The target is SlyA, a transcriptional regulator from Alphaproteobacteria, and the sequence used here may cover only one domain of it.

Target sequence: MKSPFPPDMTDHCMVLKTRRAARAITRRYNTLLKPLGLKSTQAYLLSAIYGNDFKSVSDLAEHLVIERSALTRNLKVLRDAGLITSDNEGRGRAQKVVLTKAGKKIVEKVVPLWTKAQNDLRDELGEREWTRVQAALTAVGNLT

The site is a helical surface, which a 78-residue minibinder faces with its second and third helices.

Starting binder sequence: MKERIEELRRRLEEVRRLYRKYGRKDDTARPLYEMARENYEKGASALAAGDLRAAAFHADQLAMALFVAEKVLARLAQ

In silico complex, binder last:
């Protein structure tokens, strides 16, 4: 009995295509971040905390493109690495997540690597293809 | 966009001044300044060519690098 499933799911499946695209981009950015010992998700989180004043973990989860469980896991990794801590003002309340001195120093090194990764990808794709890919990803990302 | 890039240019000039004074031998400040300068040059060139999408992209990159560079250089200047 022949399976109705195609042998190569990547030709037609948007789930597989977006996961493959995400994996390719993530691998590219992780390579540039490797000297810092960070993955792209962790660099994203540290940079967001550096640039913004999130009031709590819940506030952070609402404003970032990340699943709450993945956020919790990555925050634990970053805390164990000494890059984030809790603001101890107002004990027993929703506590802010803040960067330690070491965390701030890591973000300062992340930013030029991240901007280089963005510039290199744009240069490699070329302006037209960069624009088309950005527009397509925005359109797909706006699907609810 | 011309006004935004001009504002970013003024911020870059102040960052350059602080960088030359405090940051030239600092391994954190140097890449931040280099990325800011590169993205300003590309953004200004894109704007002059009428490519507003490229100008916006490079302005965003420049703004991010400046935000961090300003904090780093302020710390080094203390």
């Amino acid at each position: 009995m022949k399976s109705p499933f195609p042998p190569d799911m990547t030709d037609h499946c948007m789930v597989l295509k977006t996961r493959r695209a995400a994996r390719a981009i993530t691998r590219r950015y992780n390579t540039l971040l490797k000297p810092l010992g960070l993955k792209s998700t962790q660099a994203y989180l540290l940079s967001a905390i550096y640039g913004n004043d999130f009031k709590s973990v819940s506030d952070l989860a609402e404003h970032l493109v990340i699943e709450r469980s993945a956020l919790t896991r990555n925050l634990k990794v970053l805390r164990d690495a000494g890059l984030i801590t809790s603001d101890n003002e107002g004990r027993g309340r929703a506590q802010k997540v803040v960067l330690t001195k070491a965390g701030k120093k890591i973000v300062e090194k992340v930013v030029p690597l991240w901007t280089k990764a963005q510039n290199d990808l744009r240069d490699e794709l070329g302006e037209r293809e960069w624009t088309r890919v950005q527009a397509a990803l925005t359109a797909v990302g706006n699907l609810t | 966009m011309k006004e935004r890039i001009e504002e970013l240019r003024r911020r870059l000039e102040e960052v350059r001044r602080l960088y030359r004074k405090y940051g030239r031998k600092d391994d954190t400040a140097r890449p931040l300044y280099e990325m800011a300068r590169e993205n300003y040059e590309k953004g200004a060139s894109a704007l002059a060519a009428g490519d507003l999408r490229a100008a916006a992209f490079h302005a965003d990159q420049l703004a991010m690098a400046l935000f961090v560079a300003e904090k780093v250089l302020a710390r080094l200047a203390q």

At one end of the site, the target's Tyr50, Val111 and Pro112 offer largely nonpolar surface beside Glu108 and Lys109. Its polar Thr115, Gln118 and Asn119 occupy the middle, and Arg122, Asp123, Glu127, Trp130 and Thr131 form the far end. All structures and effects on binding described here are computed rather than measured. Each design is made from, and compared with, the best one so far, called the parent.

The first design changes arginine 75 to proline, and the predicted effect on binding is severely detrimental. In the parent, Arg75 sits near the end of the binder's third helix and forms a salt bridge with target Glu108. The mutant cannot be placed reliably on the target. Proline both removes the charge and tends to disrupt helices, and either effect could be responsible. Arg75 is retained.

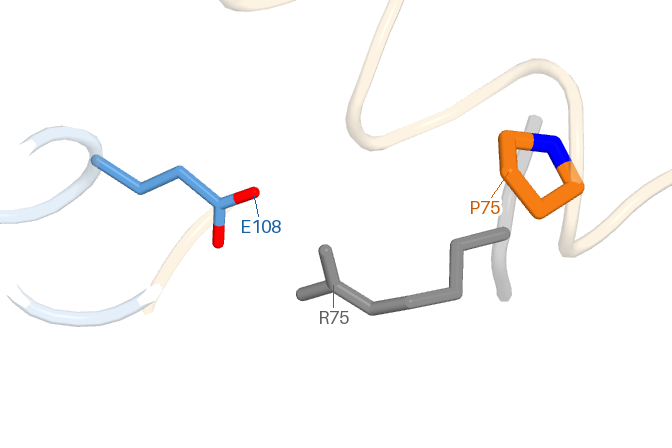
Arginine 75 to proline beside target Glu108, with the old side chain in gray, the new one in orange and the target residue in blue. The close-ups each come from a single predicted structure, whose polar contacts are dashed; only those that persist from model to model count as bonds in the text.

Taken on its own, alanine 65 to valine appears to favor binding strongly in the prediction. Ala65, on the binder's third helix, only grazes target Val111, whereas valine rests against target Thr115. Its two extra methyl groups probably fill space that alanine leaves empty. This design becomes the parent.

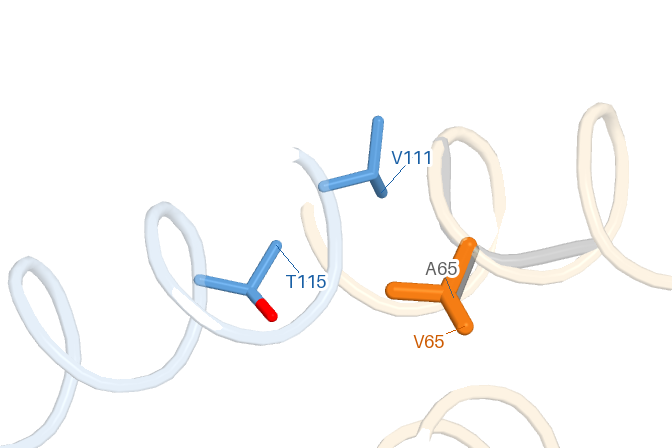
Alanine 65 to valine, with target Val111 and Thr115.

Consider alanine 63 to serine. Relative to the parent, predicted affinity is neither appreciably raised nor lowered. Although this position is also on the third helix, neither side chain makes lasting contact with the target, so the added hydroxyl presumably has no partner there. Ala63 stays.

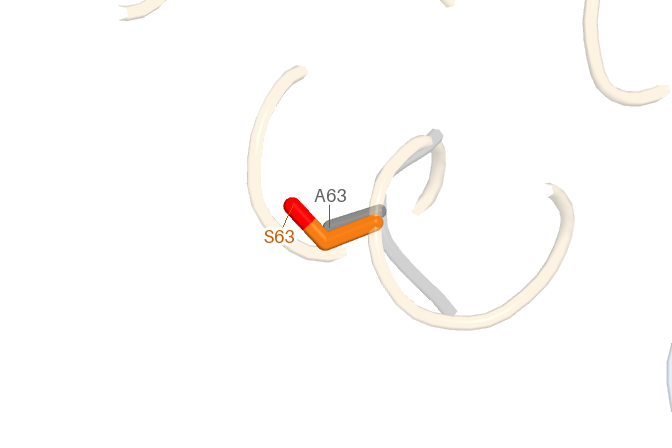
Alanine 63 to serine, with no target residue near enough to draw.

Methionine 35 to alanine is expected to strengthen the complex. Met35 reaches from the binder's second helix to target Pro112, Thr115 and Lys116, and alanine keeps only the Pro112 contact. However, binder Met64 and Val65 both gain packing against target Val111. Removing a long side chain may let the neighboring helix settle more closely, which shows why a mutation must be judged across the whole interface. Ala35 is carried forward alongside Val65.

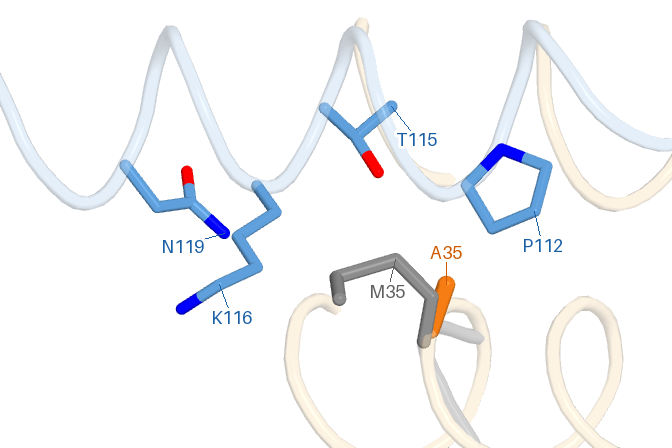
Methionine 35 to alanine, with target Pro112, Thr115, Lys116 and Asn119.

The design carrying histidine 58 to glutamine brings no clear gain or loss in predicted binding. His58, on the binder's third helix, lightly brushes target Asn119 and Arg122, while glutamine forms a hydrogen bond to Asn119. Such a bond need not be a net benefit, since polar groups give up bonds to water in making it. The parent keeps His58.

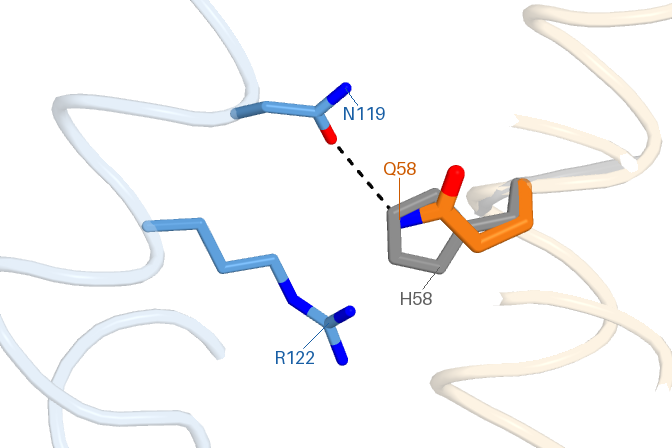
Histidine 58 to glutamine, with target Asn119 and Arg122.

With lysine 71 to isoleucine, the modelled interface is far worse than the parent's. Lys71, on the binder's third helix, lies against target Tyr50, and the mutant yields no dependable arrangement of the two chains. Lysine can lay its flexible carbon chain along an aromatic ring while keeping its charge in water, which the shorter, branched isoleucine may be unable to mimic. The mutation is dropped.

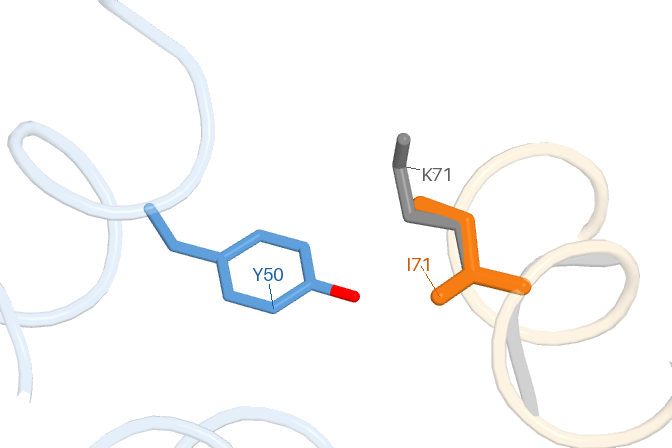
Lysine 71 to isoleucine, superimposed on the parent's pose, with target Tyr50.

The predicted effect of phenylalanine 57 to tyrosine is strongly detrimental. From the binder's third helix, Phe57 nestles against target Gln118, Arg122 and Trp130. With tyrosine, the binding geometry becomes uncertain. The only addition is a hydroxyl, so a reasonable inference is that this spot lacks the room or the polar partner to accept it. Phe57 remains.

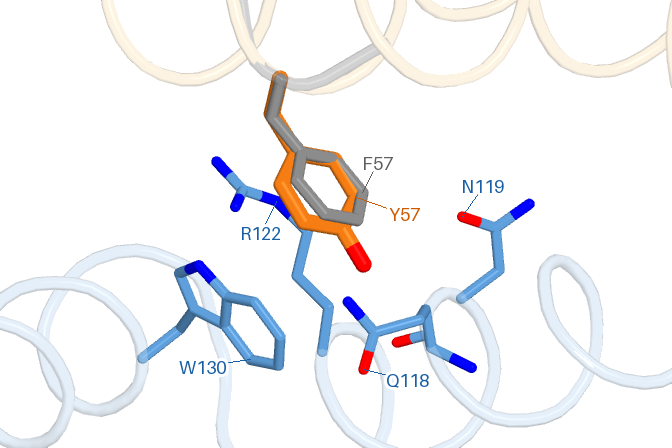
Phenylalanine 57 to tyrosine, overlaid on the parent's pose, with target Gln118, Asn119, Arg122 and Trp130.

By itself, threonine 28 to glutamate appears to disfavor modelled binding heavily. Thr28, on the binder's second helix, touches target Glu108. Glutamate contacts both Glu108 and the target's Lys109, but binder Met64 and Val65 lose their packing against target Val111, and binder Arg75 comes close to the like-charged target Lys105. Repulsion between the two glutamates may shift the binder out of position. The parent is unchanged.

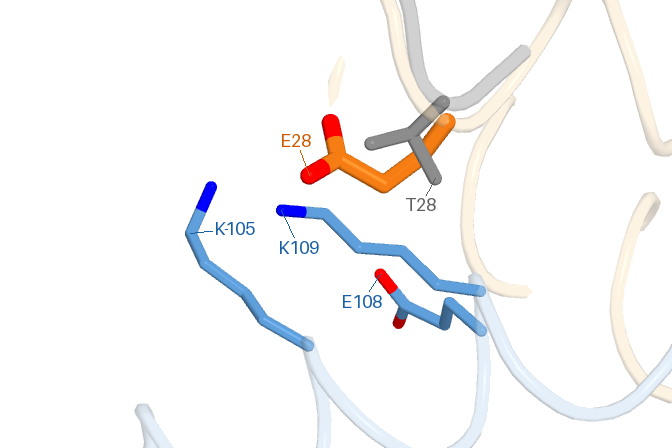
Threonine 28 to glutamate, with target Lys105, Glu108 and Lys109.

Consider proline 31 to leucine together with phenylalanine 57 to valine. Predicted affinity is sharply lowered. On the second helix, leucine meets target Pro112 as proline does. Valine, however, scarcely reaches target Arg122 and Trp130 and gives up the ring's contact with Gln118. Binder His58 now leans on target Arg122, while binder Gln61 loses its packing with target Thr115. Loss of the aromatic ring is a plausible cause, but neither mutation is tested alone. Both are discarded.

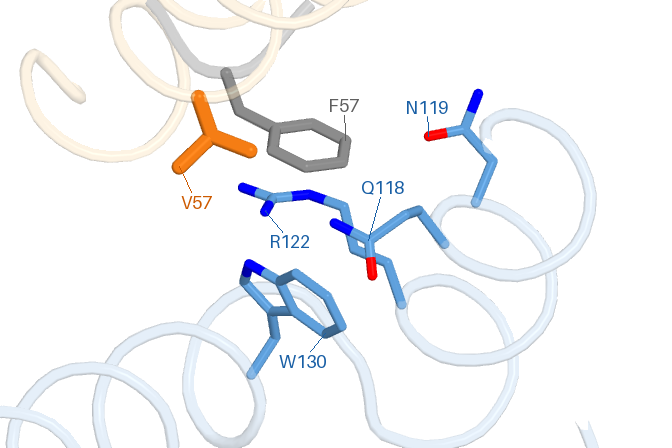
Phenylalanine 57 to valine, with target Gln118, Asn119, Arg122 and Trp130.

Valine 68 to glutamine is expected to weaken the complex greatly. Val68, on the binder's third helix, fits among target Tyr50, Glu108 and Val111. Glutamine keeps Tyr50 and Val111 but loses Glu108, and binder Gln61 no longer packs against target Gln118. A longer side chain ending in an amide probably suits this mostly nonpolar patch less well than compact valine, which is retained.

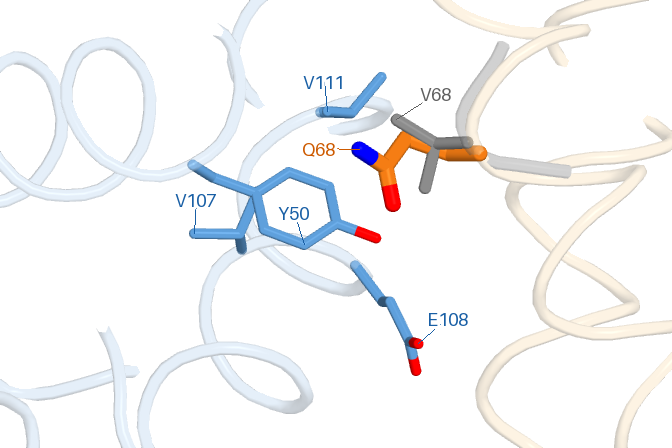
Valine 68 to glutamine, with target Tyr50, Val107, Glu108 and Val111.

The design with tyrosine 40 to phenylalanine is predicted to bind about as well as the parent. Neither ring at this second-helix position engages the target consistently, so the hydroxyl seems to matter little to the interface. Tyr40 is left in place.

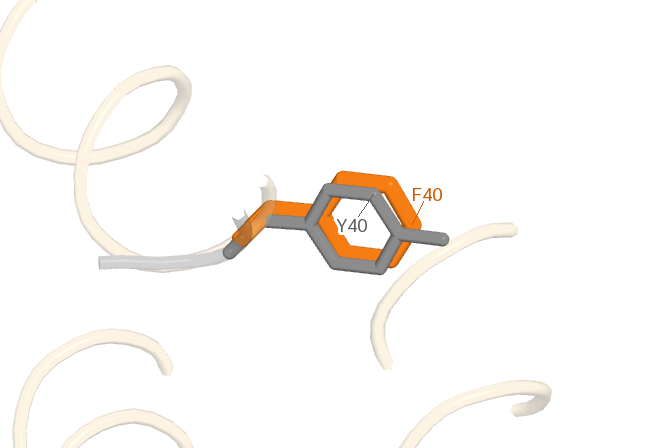
Tyrosine 40 to phenylalanine, with no target residue close enough to show.

For lysine 42 to arginine combined with aspartate 51 to alanine, the computed interface is better than the parent's. On the second helix, arginine preserves lysine's salt bridge with target Asp123 and adds packing against target Asn119. Asp51, in a binder loop, lies near target Glu127, and alanine removes that pairing of negative charges without making a steady contact of its own. Some packing is lost: binder Phe57 and Gln61 part from target Gln118, and binder Val68 from target Val111. The gain could reflect the added contact, reduced repulsion or both. The two mutations enter the parent together.

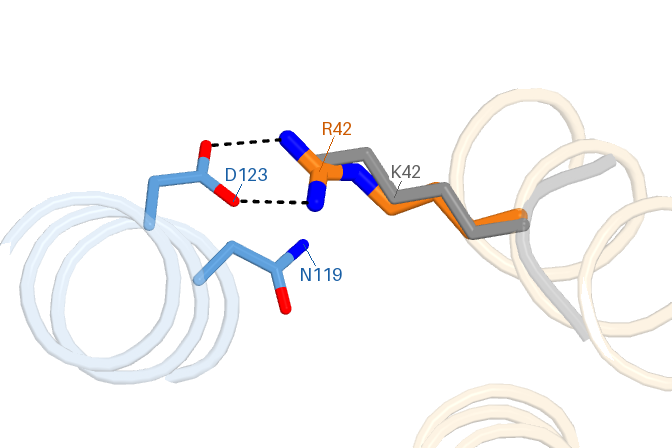
Lysine 42 to arginine, with target Asn119 and Asp123.

The effect of proline 31 to tryptophan on predicted binding is detrimental. Both residues sit against target Pro112, and binder Val68 even regains its contact with target Val111, so the contacts do not explain the decline. The binder keeps Pro31.

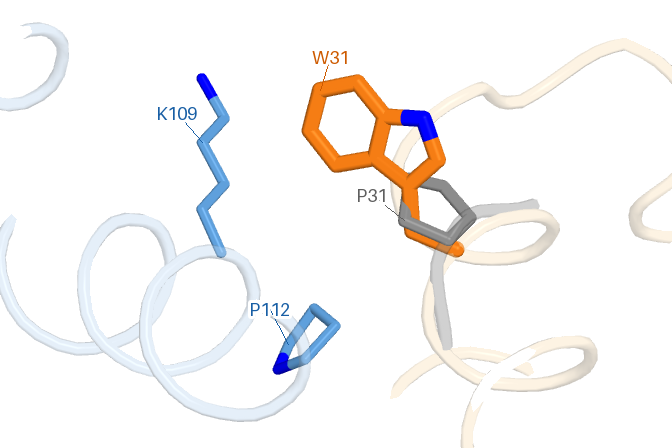
Proline 31 to tryptophan, with target Lys109 and Pro112.

Taken as a pair, leucine 32 to histidine and arginine 42 to valine are predicted to disfavor binding strongly. On the parent's second helix, Leu32 covers target Val111 and Pro112, while Arg42 engages target Asn119 and Asp123. No trustworthy complex emerges for the double mutant. Histidine brings polarity to a nonpolar patch and valine cannot form the salt bridge, but their effects cannot be separated. Neither is kept.

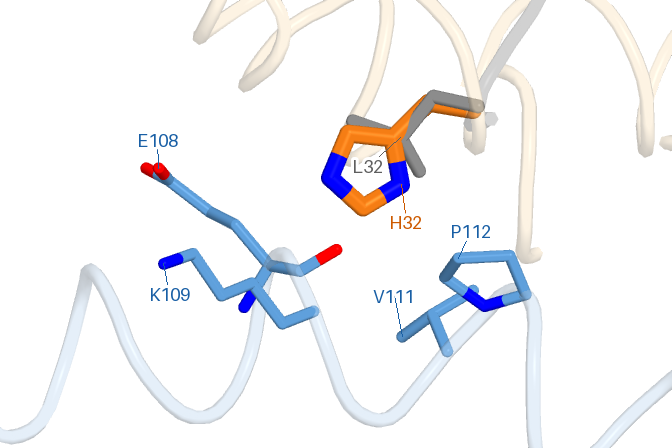
Leucine 32 to histidine, superimposed on the parent's pose, with target Glu108, Lys109, Val111 and Pro112.

Now consider leucine 32 to tyrosine with glutamine 61 to arginine. Computed affinity falls far below the parent's. Besides replacing the leucine that meets target Val111 and Pro112, this design alters the third helix, where Gln61 touches target Thr115 and hydrogen-bonds to target Asn119. The mutant's placement is too uncertain to assign contacts. Both replacements are larger, and either might crowd the interface, so their roles remain unresolved. The parent stands.

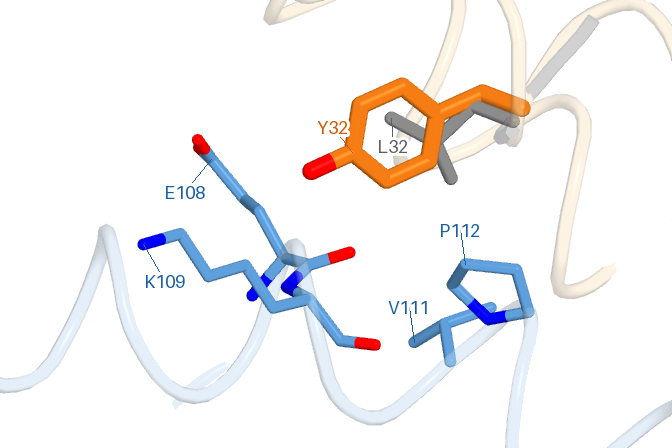
Leucine 32 to tyrosine, with target Glu108, Lys109, Val111 and Pro112.

Arginine 53 to lysine is expected to leave the strength of the complex essentially unchanged. Arg53, early in the binder's third helix, rests on target Thr131, which lysine only skims. The positive charge is conserved, and this peripheral contact seems to contribute little. Arg53 stays.

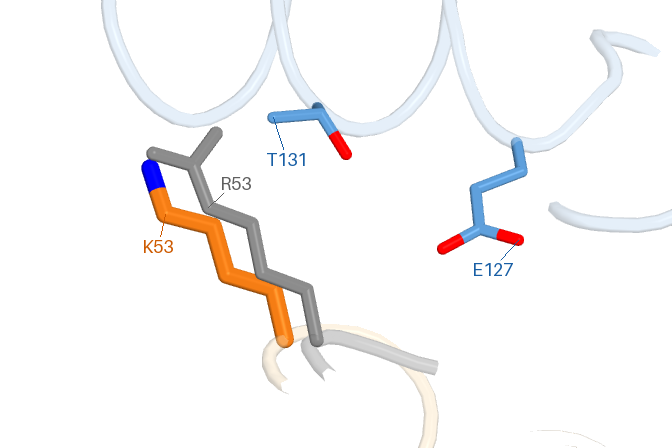
Arginine 53 to lysine, with target Glu127 and Thr131.

The best design overall combines methionine 35 to alanine, lysine 42 to arginine, aspartate 51 to alanine and alanine 65 to valine. It is predicted to bind far better than the starting binder, and its interface is modelled with confidence.

Final binder sequence: MKERIEELRRRLEEVRRLYRKYGRKDDTARPLYEAARENYERGASALAAGALRAAAFHADQLAMVLFVAEKVLARLAQ

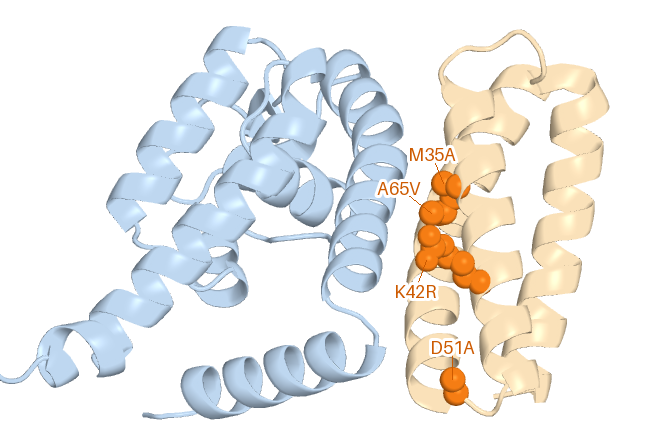
The whole final complex, with the target in pale blue, the binder in pale orange and the side chains that differ from the start as orange spheres.

Against this target, the predictions favor closely fitted nonpolar side chains around its Tyr50, Val111 and Pro112. The binder supplies Pro31, Leu32, Ala35, Met64, Val65, Phe67 and Val68, and size matters in both directions: valine is preferred to alanine at position 65, but alanine to methionine at 35. Lysine is favored over isoleucine at binder position 71, and an unsubstituted phenyl ring at 57 suits target Arg122 and Trp130.

The favored polar arrangement has binder Asn39 and Gln61 hydrogen-bonding to target Asn119, with Arg42 and Arg75 forming salt bridges to target Asp123 and Glu108, respectively. The predictions argue against an acidic side chain at binder position 28, beside target Glu108, and less certainly at 51, near target Glu127. They also disfavor added polar groups at binder positions 57 and 68, bulky tryptophan at 31, and proline in the helix at 75.